Shaping a Minibinder for the Infectious Bronchitis Virus Macro Domain

The target is the Macro domain of replicase polyprotein 1ab from avian infectious bronchitis virus, a coronavirus. Its partner is a helical minibinder of 65 residues.

Target sequence: VKPATCEKPKFLEYKTCVGDLTVVIAKALDEFKEFCIVNAANEHMTHGSGVAKAIADFCGLDFVEYCEDYVKKHGPQQRLVTPSFVKGIQCVNNVVGPRHGDNNLHEKLVAAYKNVLVDGVVNYVVPVLSLGIFGVDFKMSIDAMREAFEGCTIRVLLFSLSQEHIDYFDVTCKQKT

Starting binder: SKLTEEERMELRANRNEMRFALRATALLRRMGDPDPEEQARVIASLGESFDEAEADYERLERKAQ

Here is the predicted structure of the unmutated complex.
């Protein structure tokens, strides 16, 4: 991945967006100029529903074929950094979160969010991991994200289709300021 | 081919950026935004991204001929 040209922040910075992926990406391009988009993926990179489907639709056939070819050759992945095939997006980081019923959900969520980080990337567009068919509670996921990124010198645009998810983040984050 | 593999990837990435910029602009105008100044800023930024990608796309396309 080509290193970012922008300066790192002094401390972790969060912004939020409720909206469709197209709107989120447009705002991220304006805000950051360059960034990594994080995909809530499965191990097979099949991108059939939720955020993964939206990213696959956005990035197009080049992205879908790249992921398919990679998994065919190398087997299932827990984390896969890929090209985005879009100029302003440095890469897609395809990260697999835990599913409801997995042991040690909190620890696994924190590990999944640590897998978001990519060398040479400062700005990230991040979904709430393990939602949808993975079935994990959004509060657990958001709490794990905050733990995982604590102390990082990155910028995060957290997004969701659900205002409730963003409201929860805003309430718990603002209590620290 | 007169383009390297990296240059062929760049050509596609610029094409995709142009397509995205047009699609996103149309969506933002259709949806409206509760913050019209932010919407105008984002649309202007998309226009800048389109222009940059177009210039790079045309340079690479000419090299490929």
């Amino acid at each position: 991945v080509k290193p970012a040209t922008c300066e790192k922040p002094k401390f972790l910075e969060y912004k939020t967006c409720v909206g469709d992926l197209t709107v989120v990406i447009a705002k991220a391009l304006d805000e950051f100029k360059e960034f990594c988009i994080v995909n809530a993926a499965n191990e097979h990179m099949t991108h059939g529903s939720g955020v993964a489907k939206a990213i696959a639709d956005f990035c197009g056939l080049d992205f879908v074929e790249y992921c398919e070819d990679y998994v065919k050759k190398h087997g299932p992945q827990q984390r896969l950094v890929t090209p985005s095939f879009v100029k302003g997006i440095q890469c897609v980081n395809n990260v697999v979160g835990p599913r409801h019923g997995d042991n040690n959900l909190h620890e696994k969520l924190v590990a999944a969010y640590k897998n978001v980080l990519v060398d040479g990337v400062v700005n990230y567009v991040v979904p709430v991991l393990s939602l949808g068919i993975f079935g994990v509670d959004f509060k657990m996921s958001i709490d794990a994200m905050r733990e995982a990124f604590e102390g990082c010198t990155i910028r995060v645009l957290l997004f969701s289709l659900s205002q409730e998810h963003i409201d929860y983040f805003d309430v718990t984050c603002k209590q620290k300021t | 081919s007169k383009l390297t593999e990296e240059e062929r990837m760049e050509l596609r990435a610029n094409r995709n950026e142009m397509r995205f910029a047009l699609r996103a602009t149309a969506l933002l105008r259709r949806m409206g935004d509760p913050d019209p100044e932010e919407q105008a800023r984002v649309i202007a930024s998309l226009g800048e991204s389109f222009d940059e990608a177009e210039a790079d796309y045309e340079r690479l396309e000419r090299k490929a001929q």

The site on the target comprises a helical stretch from Thr22 to Asp30, further helical residues Phe58, Cys59 and Asp62, and a loop running from Phe85 to Ile89. All structures and binding effects described here are computed estimates that only experiments could confirm. Each mutant is compared with the baseline, the best design so far.

If R15Y and D56Y are made together, the binder is predicted to bind worse. Its Arg15, in helix 1, only grazes target Asp62, while Asp56, in helix 2, forms a salt bridge with target Lys87. The mutant has no reliable pose. Losing that charge pair may matter, but the two mutations cannot be separated.

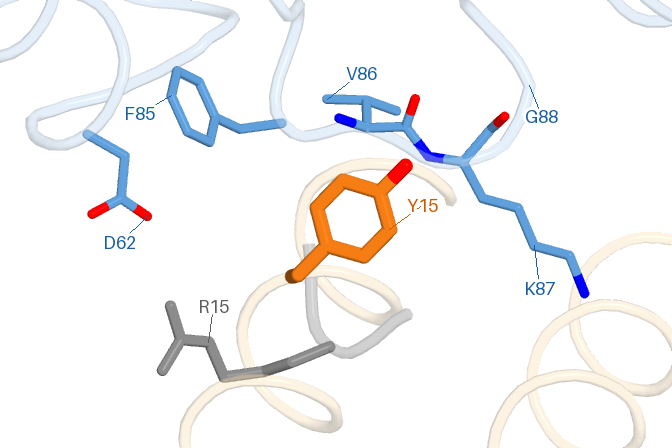
R15Y, overlaid on the earlier pose near target Asp62 and Phe85 to Gly88, with the old side chain gray, the new one orange and target residues blue. Dashes in these pictures mark polar contacts in a single prediction; the text follows the consensus of the predictions, so the two can differ.

R12Y seems to hurt predicted binding. Arg12, in binder helix 1, forms a salt bridge with target Asp62, and with tyrosine there the binder cannot be placed with confidence. A rigid ring may fit poorly where a flexible side chain lay.

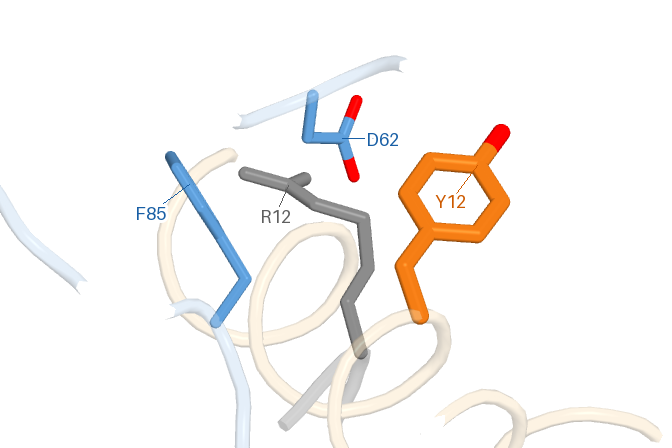
R12Y, with target Asp62 and Phe85.

After R12W, the modelled interface is plausibly less stable. Tryptophan likewise cannot form the salt bridge to target Asp62, and the pose is again uncertain. Both substitutions add aromatic bulk as well as removing charge, so neither shows that the charge itself is needed.

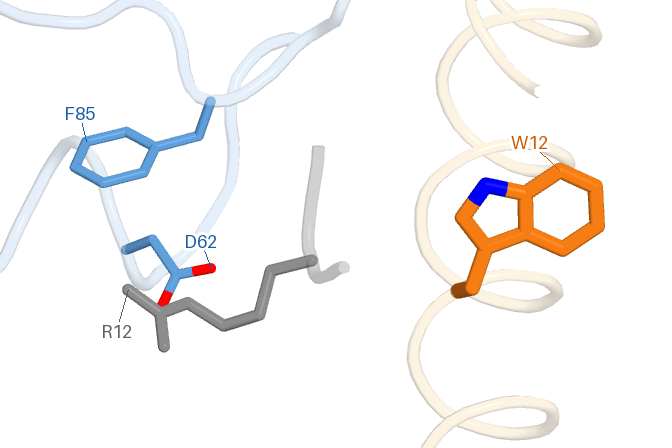
R12W, overlaid on the earlier pose beside target Asp62 and Phe85.

Following R19D and S49A, the binder is expected to bind far more tightly, and this mutant becomes the baseline. Neither position 19, in helix 1, nor position 49, in helix 2, touches the target steadily before or after, so the contacts do not explain the gain. Alanine favors a helix more than serine does, and the charge reversal may alter the binder's internal electrostatics, but neither mutation can be credited alone.

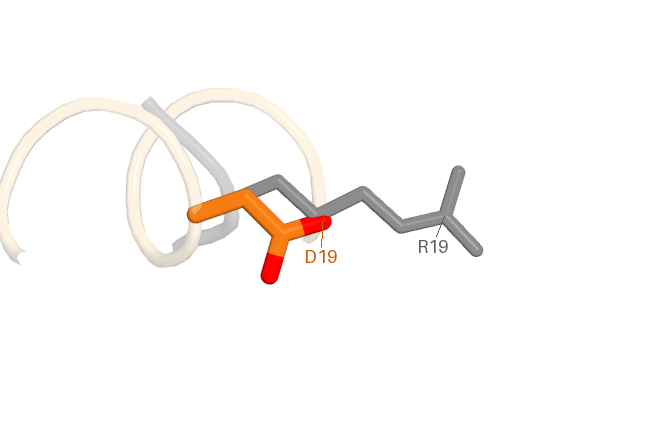
R19D, with no target residue close enough to be drawn.

If N14D is made, predicted binding is far worse. Asn14, in binder helix 1, only brushes target Lys87, and the aspartate mutant has no dependable pose. An acid near a lysine might look attractive, and the slight original contact does not account for so large a loss.

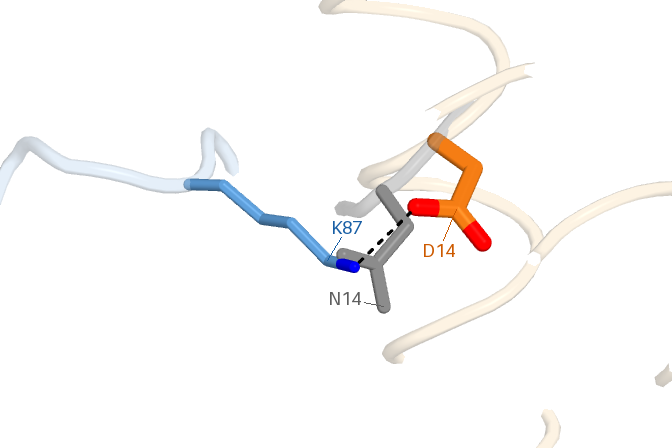
N14D, with target Lys87.

The pair L46K and A53M seems to hurt predicted binding severely. In binder helix 2, Leu46 rests against target Ala26, and Ala53 lies at the fringe of target Lys87. No convincing pose emerges for the mutant. Burying a lysine charge against alanine would be costly, although the longer methionine could also be responsible.

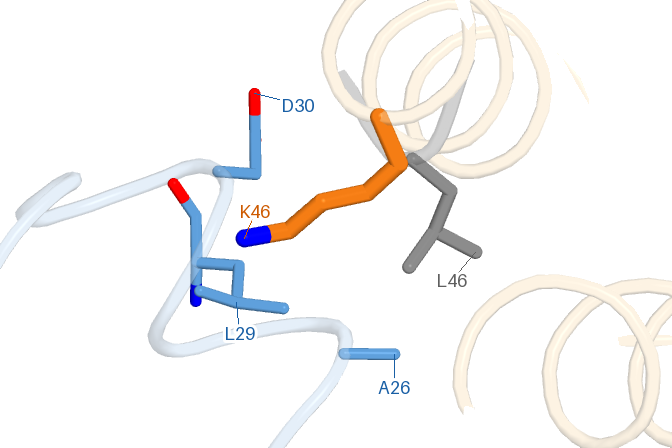
L46K, overlaid on the earlier pose near target Ala26, Leu29 and Asp30.

After P34M and E54K, the computed interface is plausibly more stable, and both mutations join the baseline. Pro34, in the binder's loop, has no steady target contact, whereas methionine lightly touches target Val23 and Lys27. Position 54, in helix 2, stays out of contact. Binder Arg41 also recovers a salt bridge with target Asp30 that the starting design had. A subtle adjustment of the fit may be at work, with each mutation's share unknown.

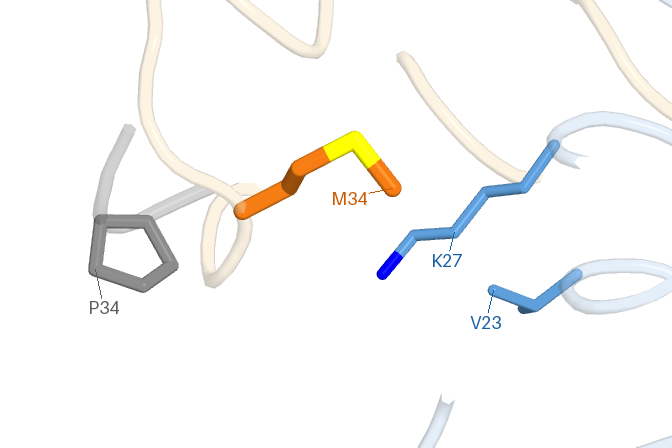
P34M, with the old binder overlaid on the new pose beside target Val23 and Lys27.

Following E17M, the binder is predicted to bind more tightly, and the mutation is kept. Glu17, in helix 1, lies against target Lys87 and hydrogen-bonds to the backbone of Gly88. Methionine gives up that bond but nestles among target Leu29, Val86, Lys87 and Ile89. Binder Asn16 now meets Val86 and Ala53 meets Lys87, although Phe20 loses touch with Ala26. The likely lesson is that this largely hydrophobic patch suits a flexible nonpolar chain better than a carboxylate.

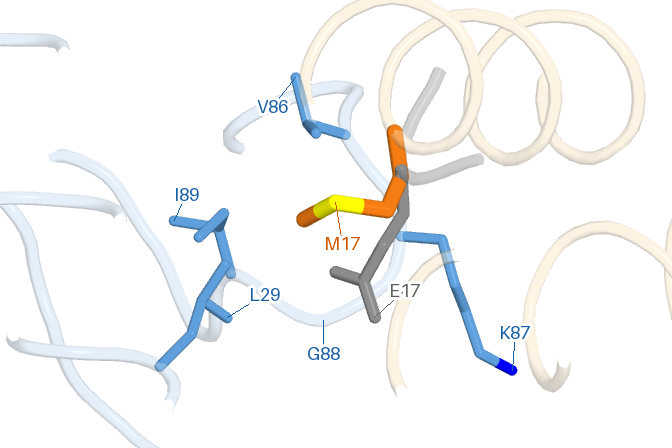
E17M, with target Leu29, Val86, Lys87, Gly88 and Ile89.

If F20M is made, the binder is expected to bind worse. Phe20, in helix 1, spans target Thr22, Ile25, Leu29 and Phe58, but methionine retains only Ile25 and Phe58. Binder Met17 also loses Ile89, and Ala53 loses Lys87. The broad ring appears to fill this surface and steady neighboring contacts in a way that a slender chain cannot.

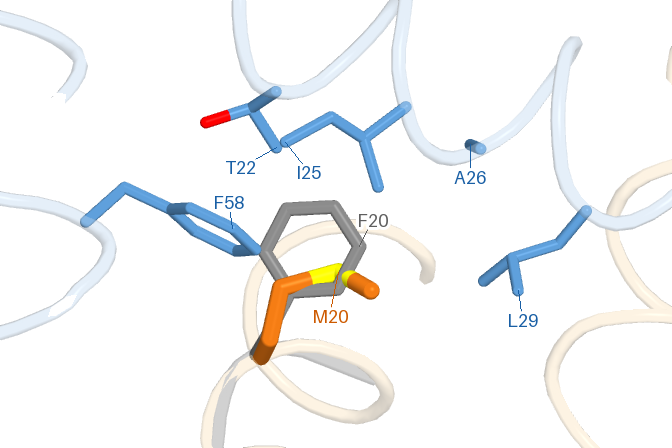
F20M, with target Thr22, Ile25, Ala26, Leu29 and Phe58.

Combining A24E with D56S seems to hurt predicted binding. Ala24, in binder helix 1, scarcely reaches target Thr22 and Ala26, while glutamate leans on Thr22 and hydrogen-bonds to it. Ser56, however, cannot keep the salt bridge to target Lys87. Binder Phe20, Leu27 and Met31 also lose contact with target Leu29, Thr22 and Val23, respectively. The new hydrogen bond apparently does not repay these losses, whichever mutation causes them.

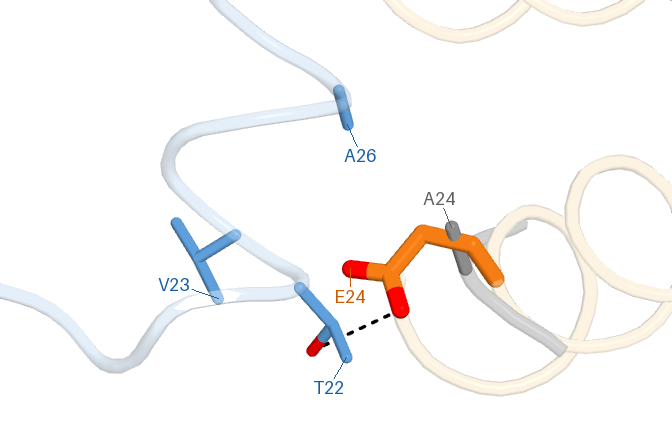
A24E, with target Thr22, Val23 and Ala26.

After E52K, the modelled interface is plausibly as stable as before, and the baseline stands. Glu52, in binder helix 2, lies against target Lys87, whereas lysine makes no lasting contact. This contact seems dispensable, even though it brings opposite charges near each other.

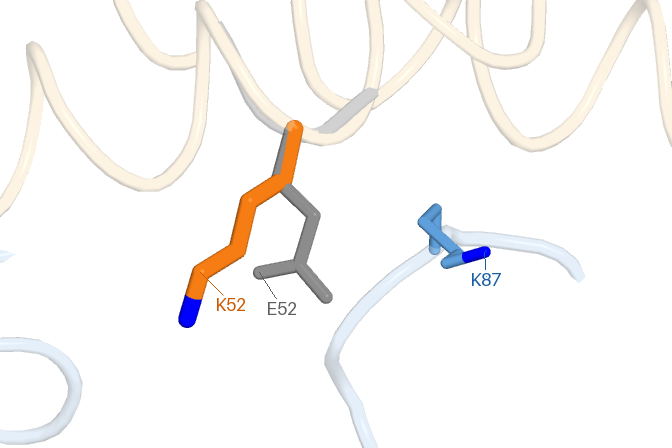
E52K, with target Lys87.

Following L27W and A49F, the binder is predicted to bind about as tightly as the baseline, so neither is kept. In helix 1, Trp27 preserves leucine's contact with target Thr22 and adds a hydrogen bond to Asp20. In helix 2, Phe49 presses on target Leu29 and Lys33, where alanine only skims Leu29. Binder Met34 settles against Lys27, but Met17 loses Ile89 and Ala53 loses Lys87. The gains and losses may cancel.

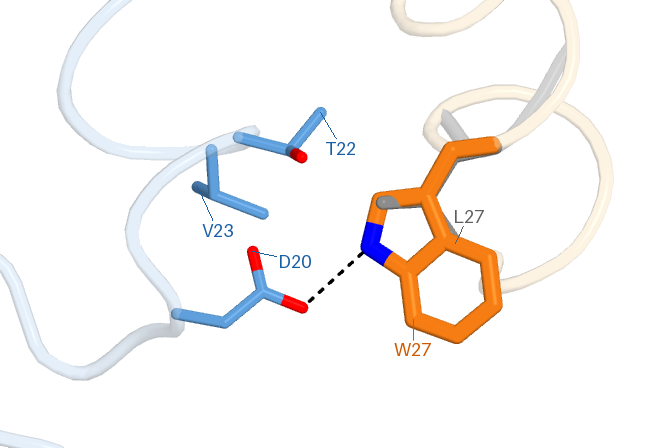
L27W, with target Asp20, Thr22 and Val23.

If F20I and V42I are made, predicted binding is worse. Binder Ile20 keeps target Phe58 and reaches Val86, but gives up Thr22, Ile25 and Leu29. Ile42, in helix 2, touches target Ala26 and Asp30 just as valine does. Binder Asn16, Met17 and Ala53 lose their contacts with Val86, Ile89 and Lys87, respectively. The resemblance to F20M points to the missing ring, though V42I is not tested alone.

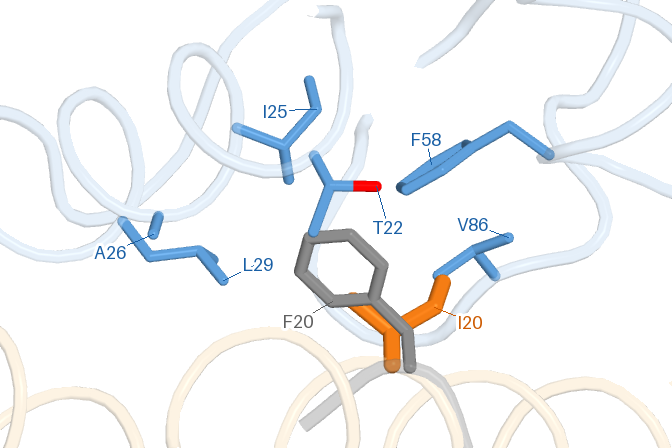
F20I, with target Thr22, Ile25, Ala26, Leu29, Phe58 and Val86.

The pair R12N and N16E seems not to matter for predicted binding, and the baseline is retained. In binder helix 1, Asn12 trades the salt bridge with target Asp62 for a glancing touch. Glu16 stays against target Val86 but loses asparagine's hydrogen bonds to the backbone of Cys59 and Phe85. Unless the mutations compensate for each other, these polar links are not essential, and the earlier losses at position 12 more likely reflect aromatic bulk.

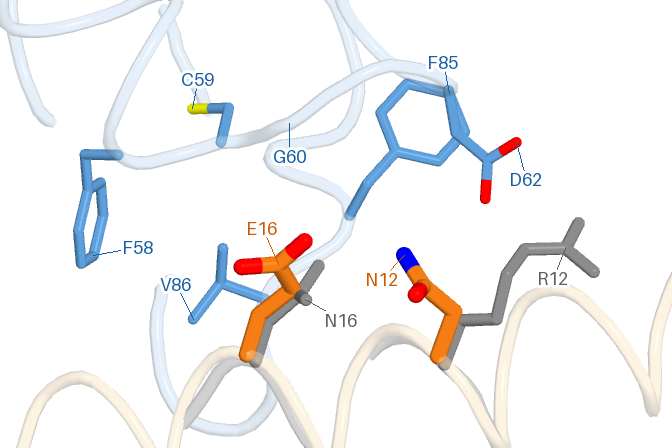
N16E and R12N, with target Phe58, Cys59, Gly60, Asp62, Phe85 and Val86.

After R41Q, the computed interface is plausibly as stable as before, and the mutation is not adopted. Arg41, in binder helix 2, lies against target Asp30 and forms a salt bridge with it. Glutamine stays in contact and makes a hydrogen bond, which appears to serve about equally well.

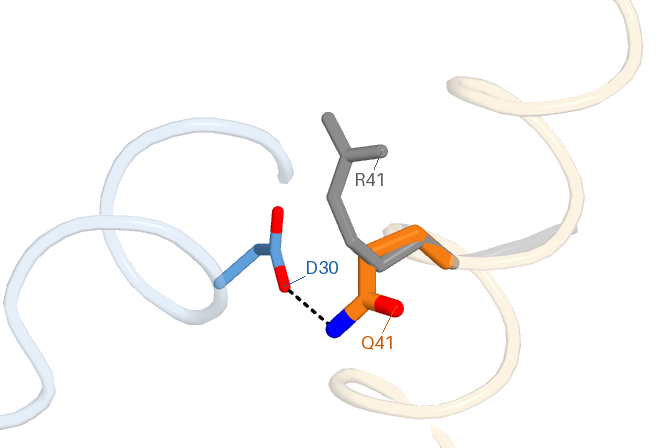
R41Q, with target Asp30.

The best design overall carries E17M, R19D, P34M, S49A and E54K. It is predicted to bind far better than the starting design, with a confidently modelled interface.

Final binder: SKLTEEERMELRANRNMMDFALRATALLRRMGDMDPEEQARVIASLGEAFDEAKADYERLERKAQ

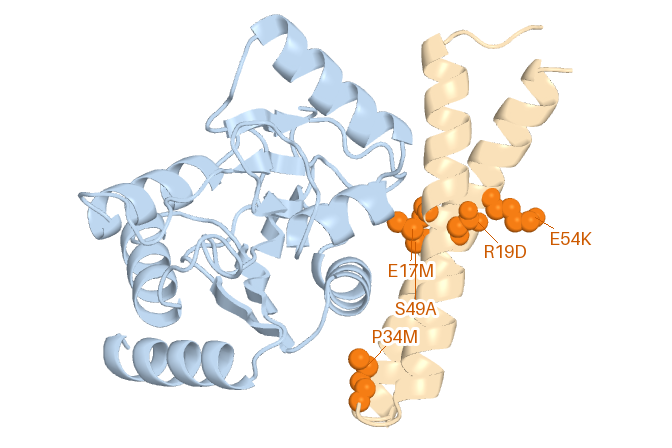
The final complex, with the target pale blue, the binder pale orange and the side chains that differ from the start as orange spheres.

The predictions favor a hydrophobic center on binder helix 1: phenylalanine at position 20 across target Thr22, Ile25, Leu29 and Phe58, and methionine at 17 against Leu29, Val86, Lys87 and Ile89. Helix 2 supports this with nonpolar Val42 and Leu46 over target Ala26. Around the center, binder Glu38 pairs with target Lys27 and Asp56 with Lys87, while position 41 accepts arginine or glutamine opposite Asp30. Asp19 with Ala49, and Met34 with Lys54, are favored as pairs despite little direct contact.

The predictions disfavor aromatic rings at position 12, aspartate at 14 and slimmer side chains at 20. Lysine at 46 and loss of the acid at 56 also call for caution, although each fares poorly only in company with another mutation.